Engineer: The target is pyridoxamine 5'-phosphate oxidase, with this sequence: MRGSDCLPYCERMAFDPSDVPAFVAFVRAEAQGVVATVSPSGAPEAALVGIAALDDGTLVFDTLVGSRKAENLRHDHRIAVVIGTDGAVSAQIDGFGTIVRGTLREEYGGAYNEQFPGSRALDPDFAVVVVRPAWVRVYDASATPARVTESRW

The starting design is a 70-residue minibinder: MPRFTPEEIREIFRRLEKGDLNAAFRIADKAKTPEERRALLALVEAQGEPTSEAGKKALRLFKEALEQWR

Modelled complex:
Amino acid sequence: MRGSDCLPYCERMAFDPSDVPAFVAFVRAEAQGVVATVSPSGAPEAALVGIAALDDGTLVFDTLVGSRKAENLRHDHRIAVVIGTDGAVSAQIDGFGTIVRGTLREEYGGAYNEQFPGSRALDPDFAVVVVRPAWVRVYDASATPARVTESRW
Amino acid sequence: MPRFTPEEIREIFRRLEKGDLNAAFRIADKAKTPEERRALLALVEAQGEPTSEAGKKALRLFKEALEQWR
Repeated sequence: MRGSDCLPYCERMAFDPSDVPAFVAFVRAEAQGVVATVSPSGAPEAALVGIAALDDGTLVFDTLVGSRKAENLRHDHRIAVVIGTDGAVSAQIDGFGTIVRGTLREEYGGAYNEQFPGSRALDPDFAVVVVRPAWVRVYDASATPARVTESRW
Repeated sequence: MPRFTPEEIREIFRRLEKGDLNAAFRIADKAKTPEERRALLALVEAQGEPTSEAGKKALRLFKEALEQWR
């Protein structure tokens, strides 16, 4: 699913990866990304998910409790995320994913549902995953030559 | 089991109070087993309760993550 519905076309601007508000705006505009998780045997596995962002740069997505993503995160909390898969600017994130429970689940799942009206992240068969970005890299192919910047969070 | 100095424990708490989870986890990284993480968490919680809403949420997420991570 595309992020925002811009008319006619929306070009996402490059941003400083240490600028958390800019990162959040970029993620919210894109609204989806590819997450990569690690299987119990150490294999990389990737999937497209809707991604919400909180003001502090925390990312949230939901997934079925029995999904491979959820199973992988129970064994290995490392996660990578790519956002901006169809434009000249993309963000690459390394971080850690936690399946949250209880009041944390209510808070983060609620925030996800607010950003994606109609979502059912708080239904019992969904897990709410909180991603803590630790490293963000911005690739800007609109520049000549292409620019790469990164920041440790 | 890794040794954490009292200053490292206080610094973890200070970082959580400010909502800086990544800084807290960088210090906590040397706790590699569930047992080490539980011991660390007990020491951090002994510092007191966070006074800000951001700190309270950060501590809850810190606990949840440490309890789940292998």

How does it sit on the target?

Analyst: Mainly through two helices. On binder helix 2, Leu21, Asn22 and Phe25 gather around target Arg132, while Asn22 and Arg26 hydrogen-bond to the target backbone. Helix 4 lies against target Val100, Leu104 and Val130, with salt bridges to Arg101 and Glu107. These structures and all the outcomes are computed predictions, so experiments might show something different.

Engineer: Does F25E+R26S+R70H damage binding?

Analyst: It does; predicted binding suffers badly. In the parent, Phe25 rests on target Arg132, Arg26 bonds to the backbone of target Trp153, and the terminal Arg70 only grazes the target. The mutant cannot be placed reliably. Losing the helix 2 contacts is a plausible cause, though the three changes can't be separated.

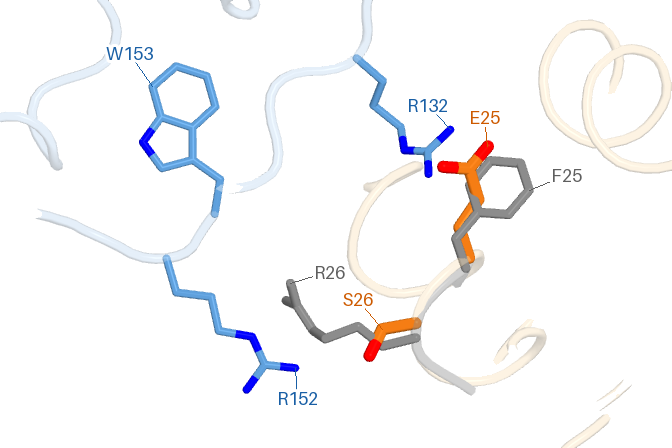
R26S and F25E overlaid on the parent's pose, with old side chains gray, new ones orange, and target Arg132, Arg152 and Trp153 blue. The close-ups each come from a single predicted structure, whose polar contacts are dashed; some don't hold up in repeat predictions, and the text doesn't count them.

Engineer: What's the effect of T5S+L21F+L43A?

Analyst: Positive, by prediction, and this mutant becomes the parent. Phe21 keeps leucine's contact with target Arg132 and also reaches Phe96. Binder Phe25 gains target His77 and Phe96, and binder Leu61 gains Arg132. Positions 5, in a loop, and 43, in helix 3, make no lasting target contact, so aromatic packing at 21 is the likeliest explanation, though it isn't isolated here.

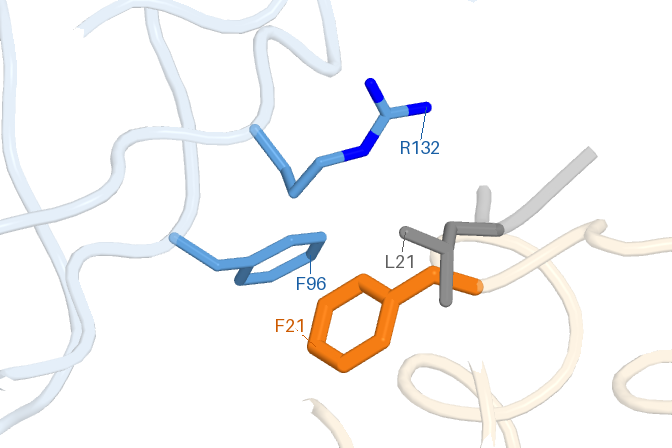
L21F beside target Phe96 and Arg132.

Engineer: How would you characterise the impact of K57L+R60H+L61H on the bound state?

Analyst: The modelled bound state is strongly destabilised. On the parent's helix 4, Lys57 pairs with target Glu107, Arg60 lies on Leu104, and Leu61 nestles among Thr98, Val130 and Arg132. No dependable arrangement emerges for the mutant, perhaps because it removes a salt bridge while putting a polar ring in leucine's place.

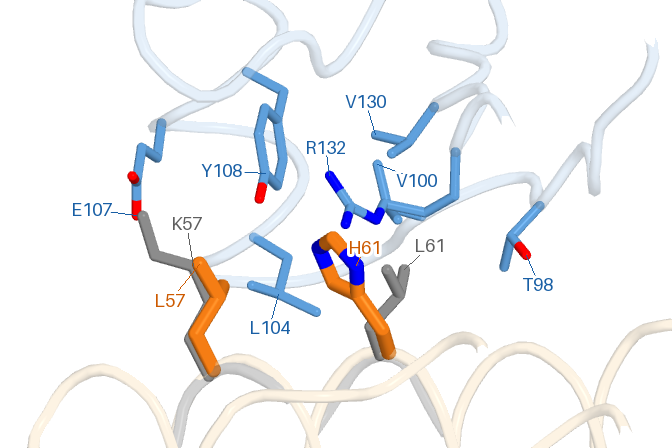
L61H and K57L overlaid on the parent's pose, near target Thr98, Glu107, Val130 and Arg132.

Engineer: Is R26Q neutral as far as binding goes?

Analyst: No, it's predicted to be highly detrimental. Binder Arg26 hydrogen-bonds to the backbones of target Ala134 and Trp153 and lies against Arg152, despite their shared charge. Glutamine removes that repulsion, yet the binder's placement becomes uncertain. Arginine's reach and multiple hydrogen-bond donors probably outweigh the cost of its charge.

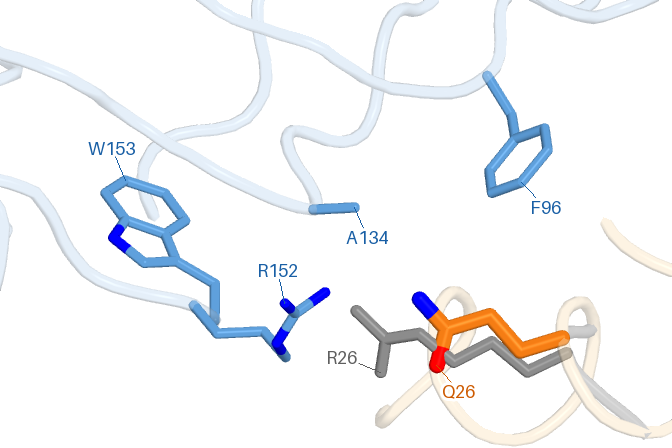
R26Q with target Phe96, Ala134, Arg152 and Trp153.

Engineer: Assess whether N22W+R60W+Q68Y damages binding.

Analyst: It does; computed binding falls sharply, with no convincing docked position. The parent's Asn22 bonds to the backbones of target Pro133 and Trp153, its Gln68 to that of Ile99, and its Arg60 leans on Leu104. Three bulky aromatics may crowd the interface and disrupt those bonds, but none can be blamed individually.

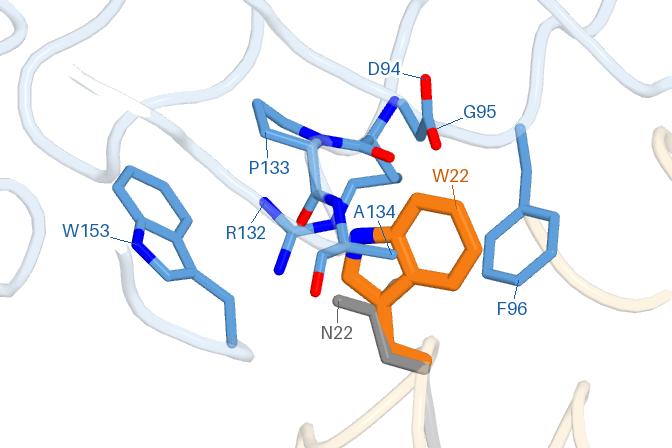
N22W overlaid on the parent's pose, among target Phe96, Pro133, Ala134 and Trp153.

Engineer: What does R60Q+A65P do to binding?

Analyst: The predicted effect is negative. Gln60 still touches target Leu104, and Pro65 presses on target Thr98, which alanine only brushed. Neighbouring contacts shift: binder Leu61 trades Thr98 and Arg132 for Leu104, and Thr98 meets binder Glu64 instead of Gln68. Proline lacks the backbone hydrogen-bond donor a helix needs, so it may distort helix 4, although R60Q could contribute.

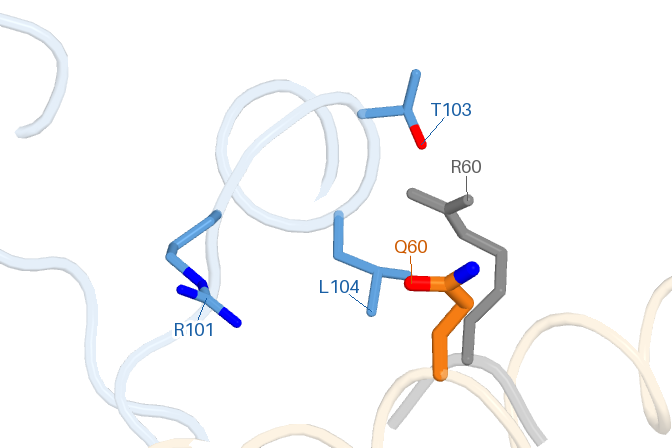
R60Q near target Arg101, Thr103 and Leu104.

Engineer: How does R26Y affect the bound state?

Analyst: It is severely destabilised in the prediction, which offers no trustworthy placement. Tyrosine is large and can donate a hydrogen bond, but its rigid ring apparently can't reproduce arginine's links to the backbones of target Ala134 and Trp153. That agrees with the glutamine result.

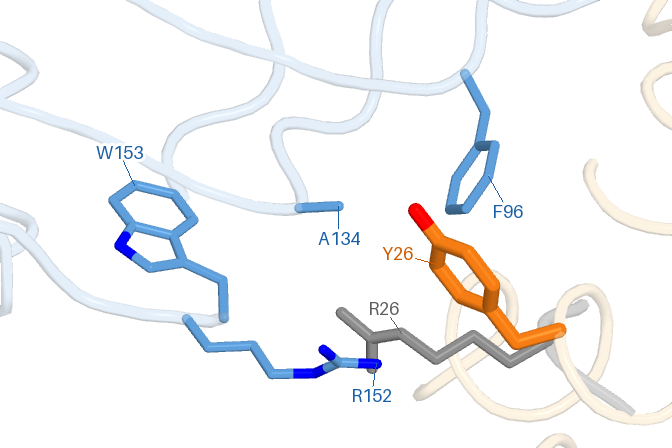
R26Y overlaid on the parent's pose, beside target Ala134, Arg152 and Trp153.

Engineer: Is F21I a neutral change?

Analyst: No, it's expected to be detrimental. Ile21 holds on to target Arg132 but loses Phe96. Binder Phe25 also loses target His77, and binder Gln68 loses Thr98. Hydrophobicity alone seems insufficient here, as the shorter, branched side chain doesn't span both of phenylalanine's partners.

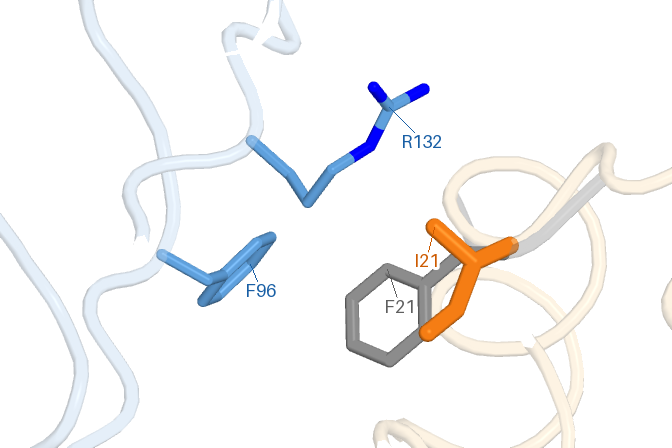
F21I next to target Phe96 and Arg132.

Engineer: Does N22A harm binding?

Analyst: It does; predicted binding suffers greatly, and the binder finds no clear seat. Its Asn22 fits against target Phe96 and Ala134 while bonding to the backbones of Pro133 and Trp153. Alanine suits a helix and is unlikely to crowd anything, so the missing amide is the probable cause.

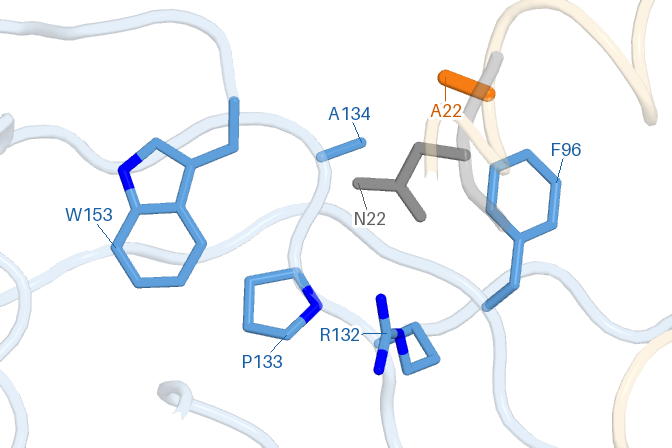
N22A with target Phe96, Pro133, Ala134 and Trp153.

Engineer: What's the effect of A31L?

Analyst: Positive, as modelled, so this mutant is the new parent. Position 31 is in a binder loop, and neither residue there touches the target consistently. The contacts don't explain the gain.

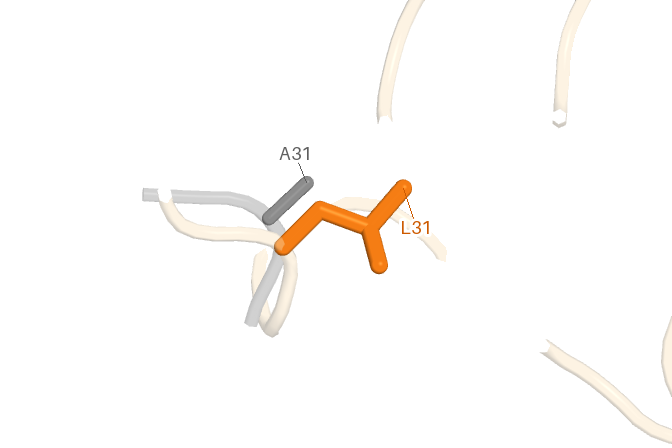
A31L, with no target residue close enough to be drawn.

Engineer: How would you describe the bound state after E64P+E67D+Q68R?

Analyst: Heavily destabilised, according to the prediction. In the parent, Glu64 engages both the charge and the backbone of target Arg101, which Glu67 only skims. Binder Gln68 bonds to the backbone of target Ile99 and touches His77 and Thr98. The mutant's position is unresolved. Proline may bend helix 4, and the added positive charge may sit poorly near Arg101.

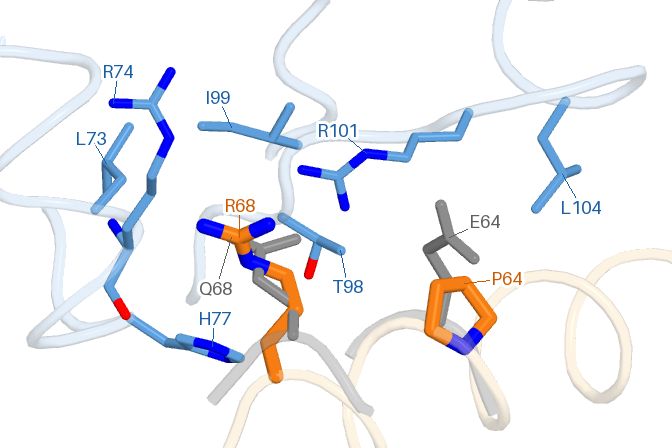
Q68R and E64P among target His77, Thr98, Ile99 and Arg101.

Engineer: Is F25L+R26E neutral for binding?

Analyst: No, it's computed to be very detrimental. Leu25 keeps target Phe96 but loses His77. Glu26 touches Phe96 and gives up arginine's bonds to target Ala134 and Trp153. Binder Phe21 also loses Phe96, and binder Asn22 loses its bond to Trp153 while gaining one to Arg132. Despite opposite charges, Glu26 forms no salt bridge with target Arg152. The loss fits the other changes at 26, though Leu25 may share the blame.

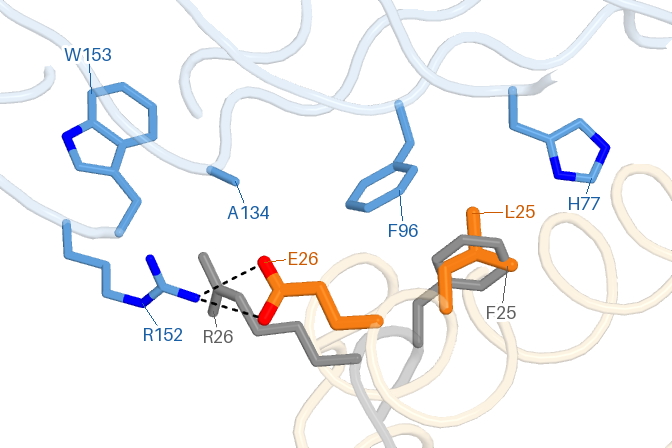
R26E and F25L with target His77, Phe96, Ala134, Arg152 and Trp153.

Engineer: Assess whether K18A+F25M damages binding.

Analyst: It doesn't; predicted binding improves, and both changes pass into the parent. Met25 touches target His77 and Phe96, just as phenylalanine did, while position 18 in helix 1 has no persistent target contact either way. Flexible methionine might fit more comfortably, but the contacts don't reveal which change helps.

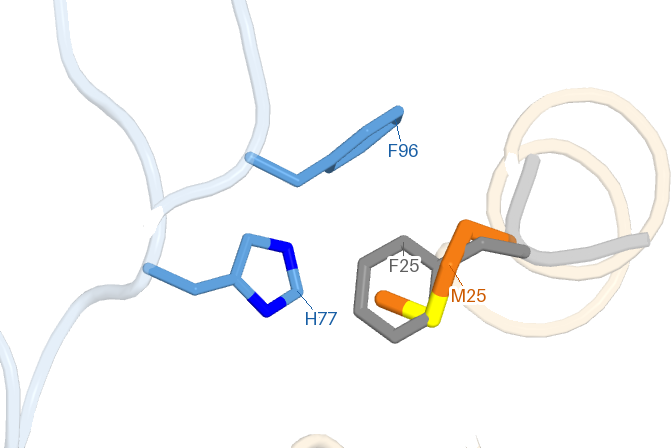
F25M against target His77 and Phe96.

Engineer: And the effect of E64F?

Analyst: Negative, in the prediction. Phe64 lies against target Arg101 and Leu104, but forfeits glutamate's salt bridge and backbone hydrogen bond with Arg101. The added packing, and a new bond from binder Arg60 to target Thr103, apparently don't compensate.

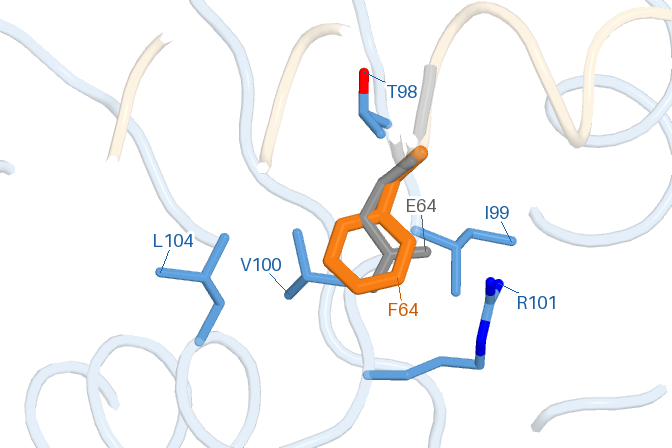
E64F near target Val100, Arg101 and Leu104.

Engineer: What is the impact of W69L on the bound state?

Analyst: The modelled bound state is stabilised, and this mutant becomes the parent. In the binder's terminal loop, Leu69 keeps tryptophan's contacts with target Asp76 and His77. Binder Leu61 and Glu64 gain target Leu104, and Ala65 gains Thr98, although Glu64 loses its salt bridge and Gln68 its packing against Ile99. The smaller side chain may let helix 4 settle more snugly.

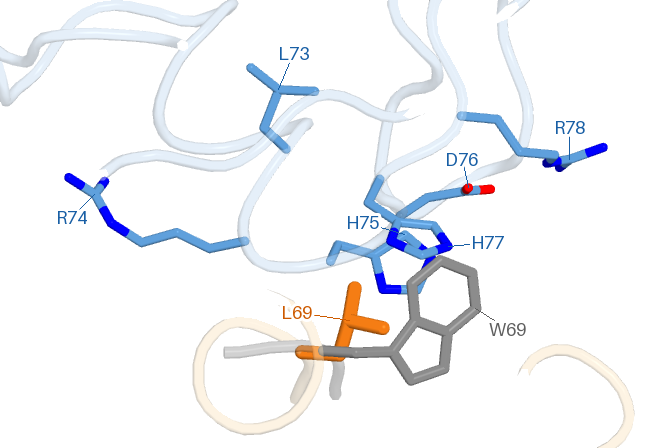
W69L beside target Arg74, Asp76 and His77.

Engineer: Is F21L neutral as far as binding goes?

Analyst: No, it's predicted to be strongly detrimental. Restoring the original leucine keeps target Arg132 but loses Phe96, and binder Leu61 comes away from target Thr98, Val130 and Arg132. Binder Arg60 gains a bond to Thr103 and Glu64 recovers its salt bridge, evidently too little in return. Together with F21I, this suggests the ring at 21 helps seat both helices.

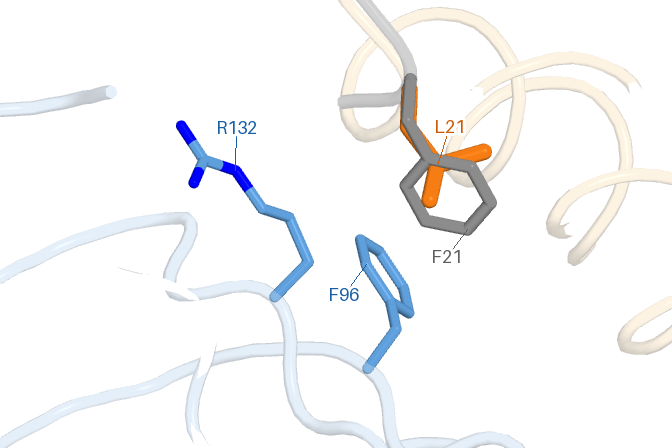
F21L with target Phe96 and Arg132.

Engineer: Which design comes out best overall?

Analyst: The one carrying T5S+K18A+L21F+F25M+A31L+L43A+W69L. It is predicted to bind far better than the start, and its interface is modelled with confidence. Its sequence is: MPRFSPEEIREIFRRLEAGDFNAAMRIADKLKTPEERRALLAAVEAQGEPTSEAGKKALRLFKEALEQLR

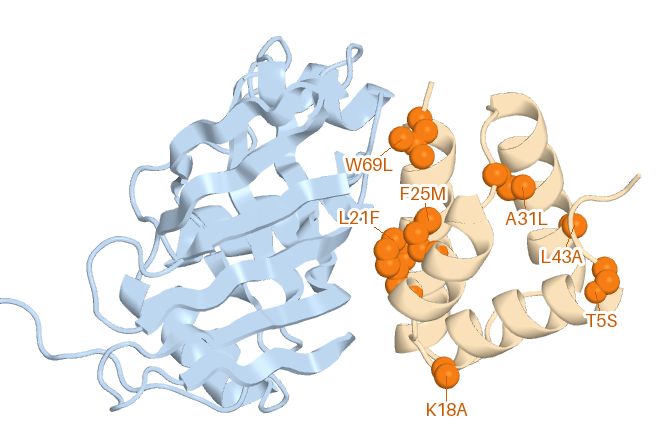
The whole final complex, with the target pale blue, the binder pale orange, and side chains that differ from the start as orange spheres.

Engineer: What does this target want from a binder?

Analyst: On helix 2, the predictions favor phenylalanine at 21, spanning target Phe96 and Arg132, with asparagine at 22 and arginine at 26 bonding to the target backbone at Pro133, Ala134 and Trp153. Single changes support all three. Methionine at 25 fits against target His77 and Phe96, though its benefit isn't isolated.

On helix 4, they favor glutamate over phenylalanine at 64, facing target Arg101, and just beyond it leucine over tryptophan at 69. The best design also keeps Lys57 paired with target Glu107, Leu61 on the patch around Leu104 and Val130, and Gln68 bonding to the target backbone, though the evidence for these comes from combined changes.

The predictions argue against leucine or isoleucine at 21, removing the amide at 22, and replacing Arg26 merely because a like charge is nearby. Proline in helix 4 also looks risky, since both mutants containing it fare worse, each with other changes alongside.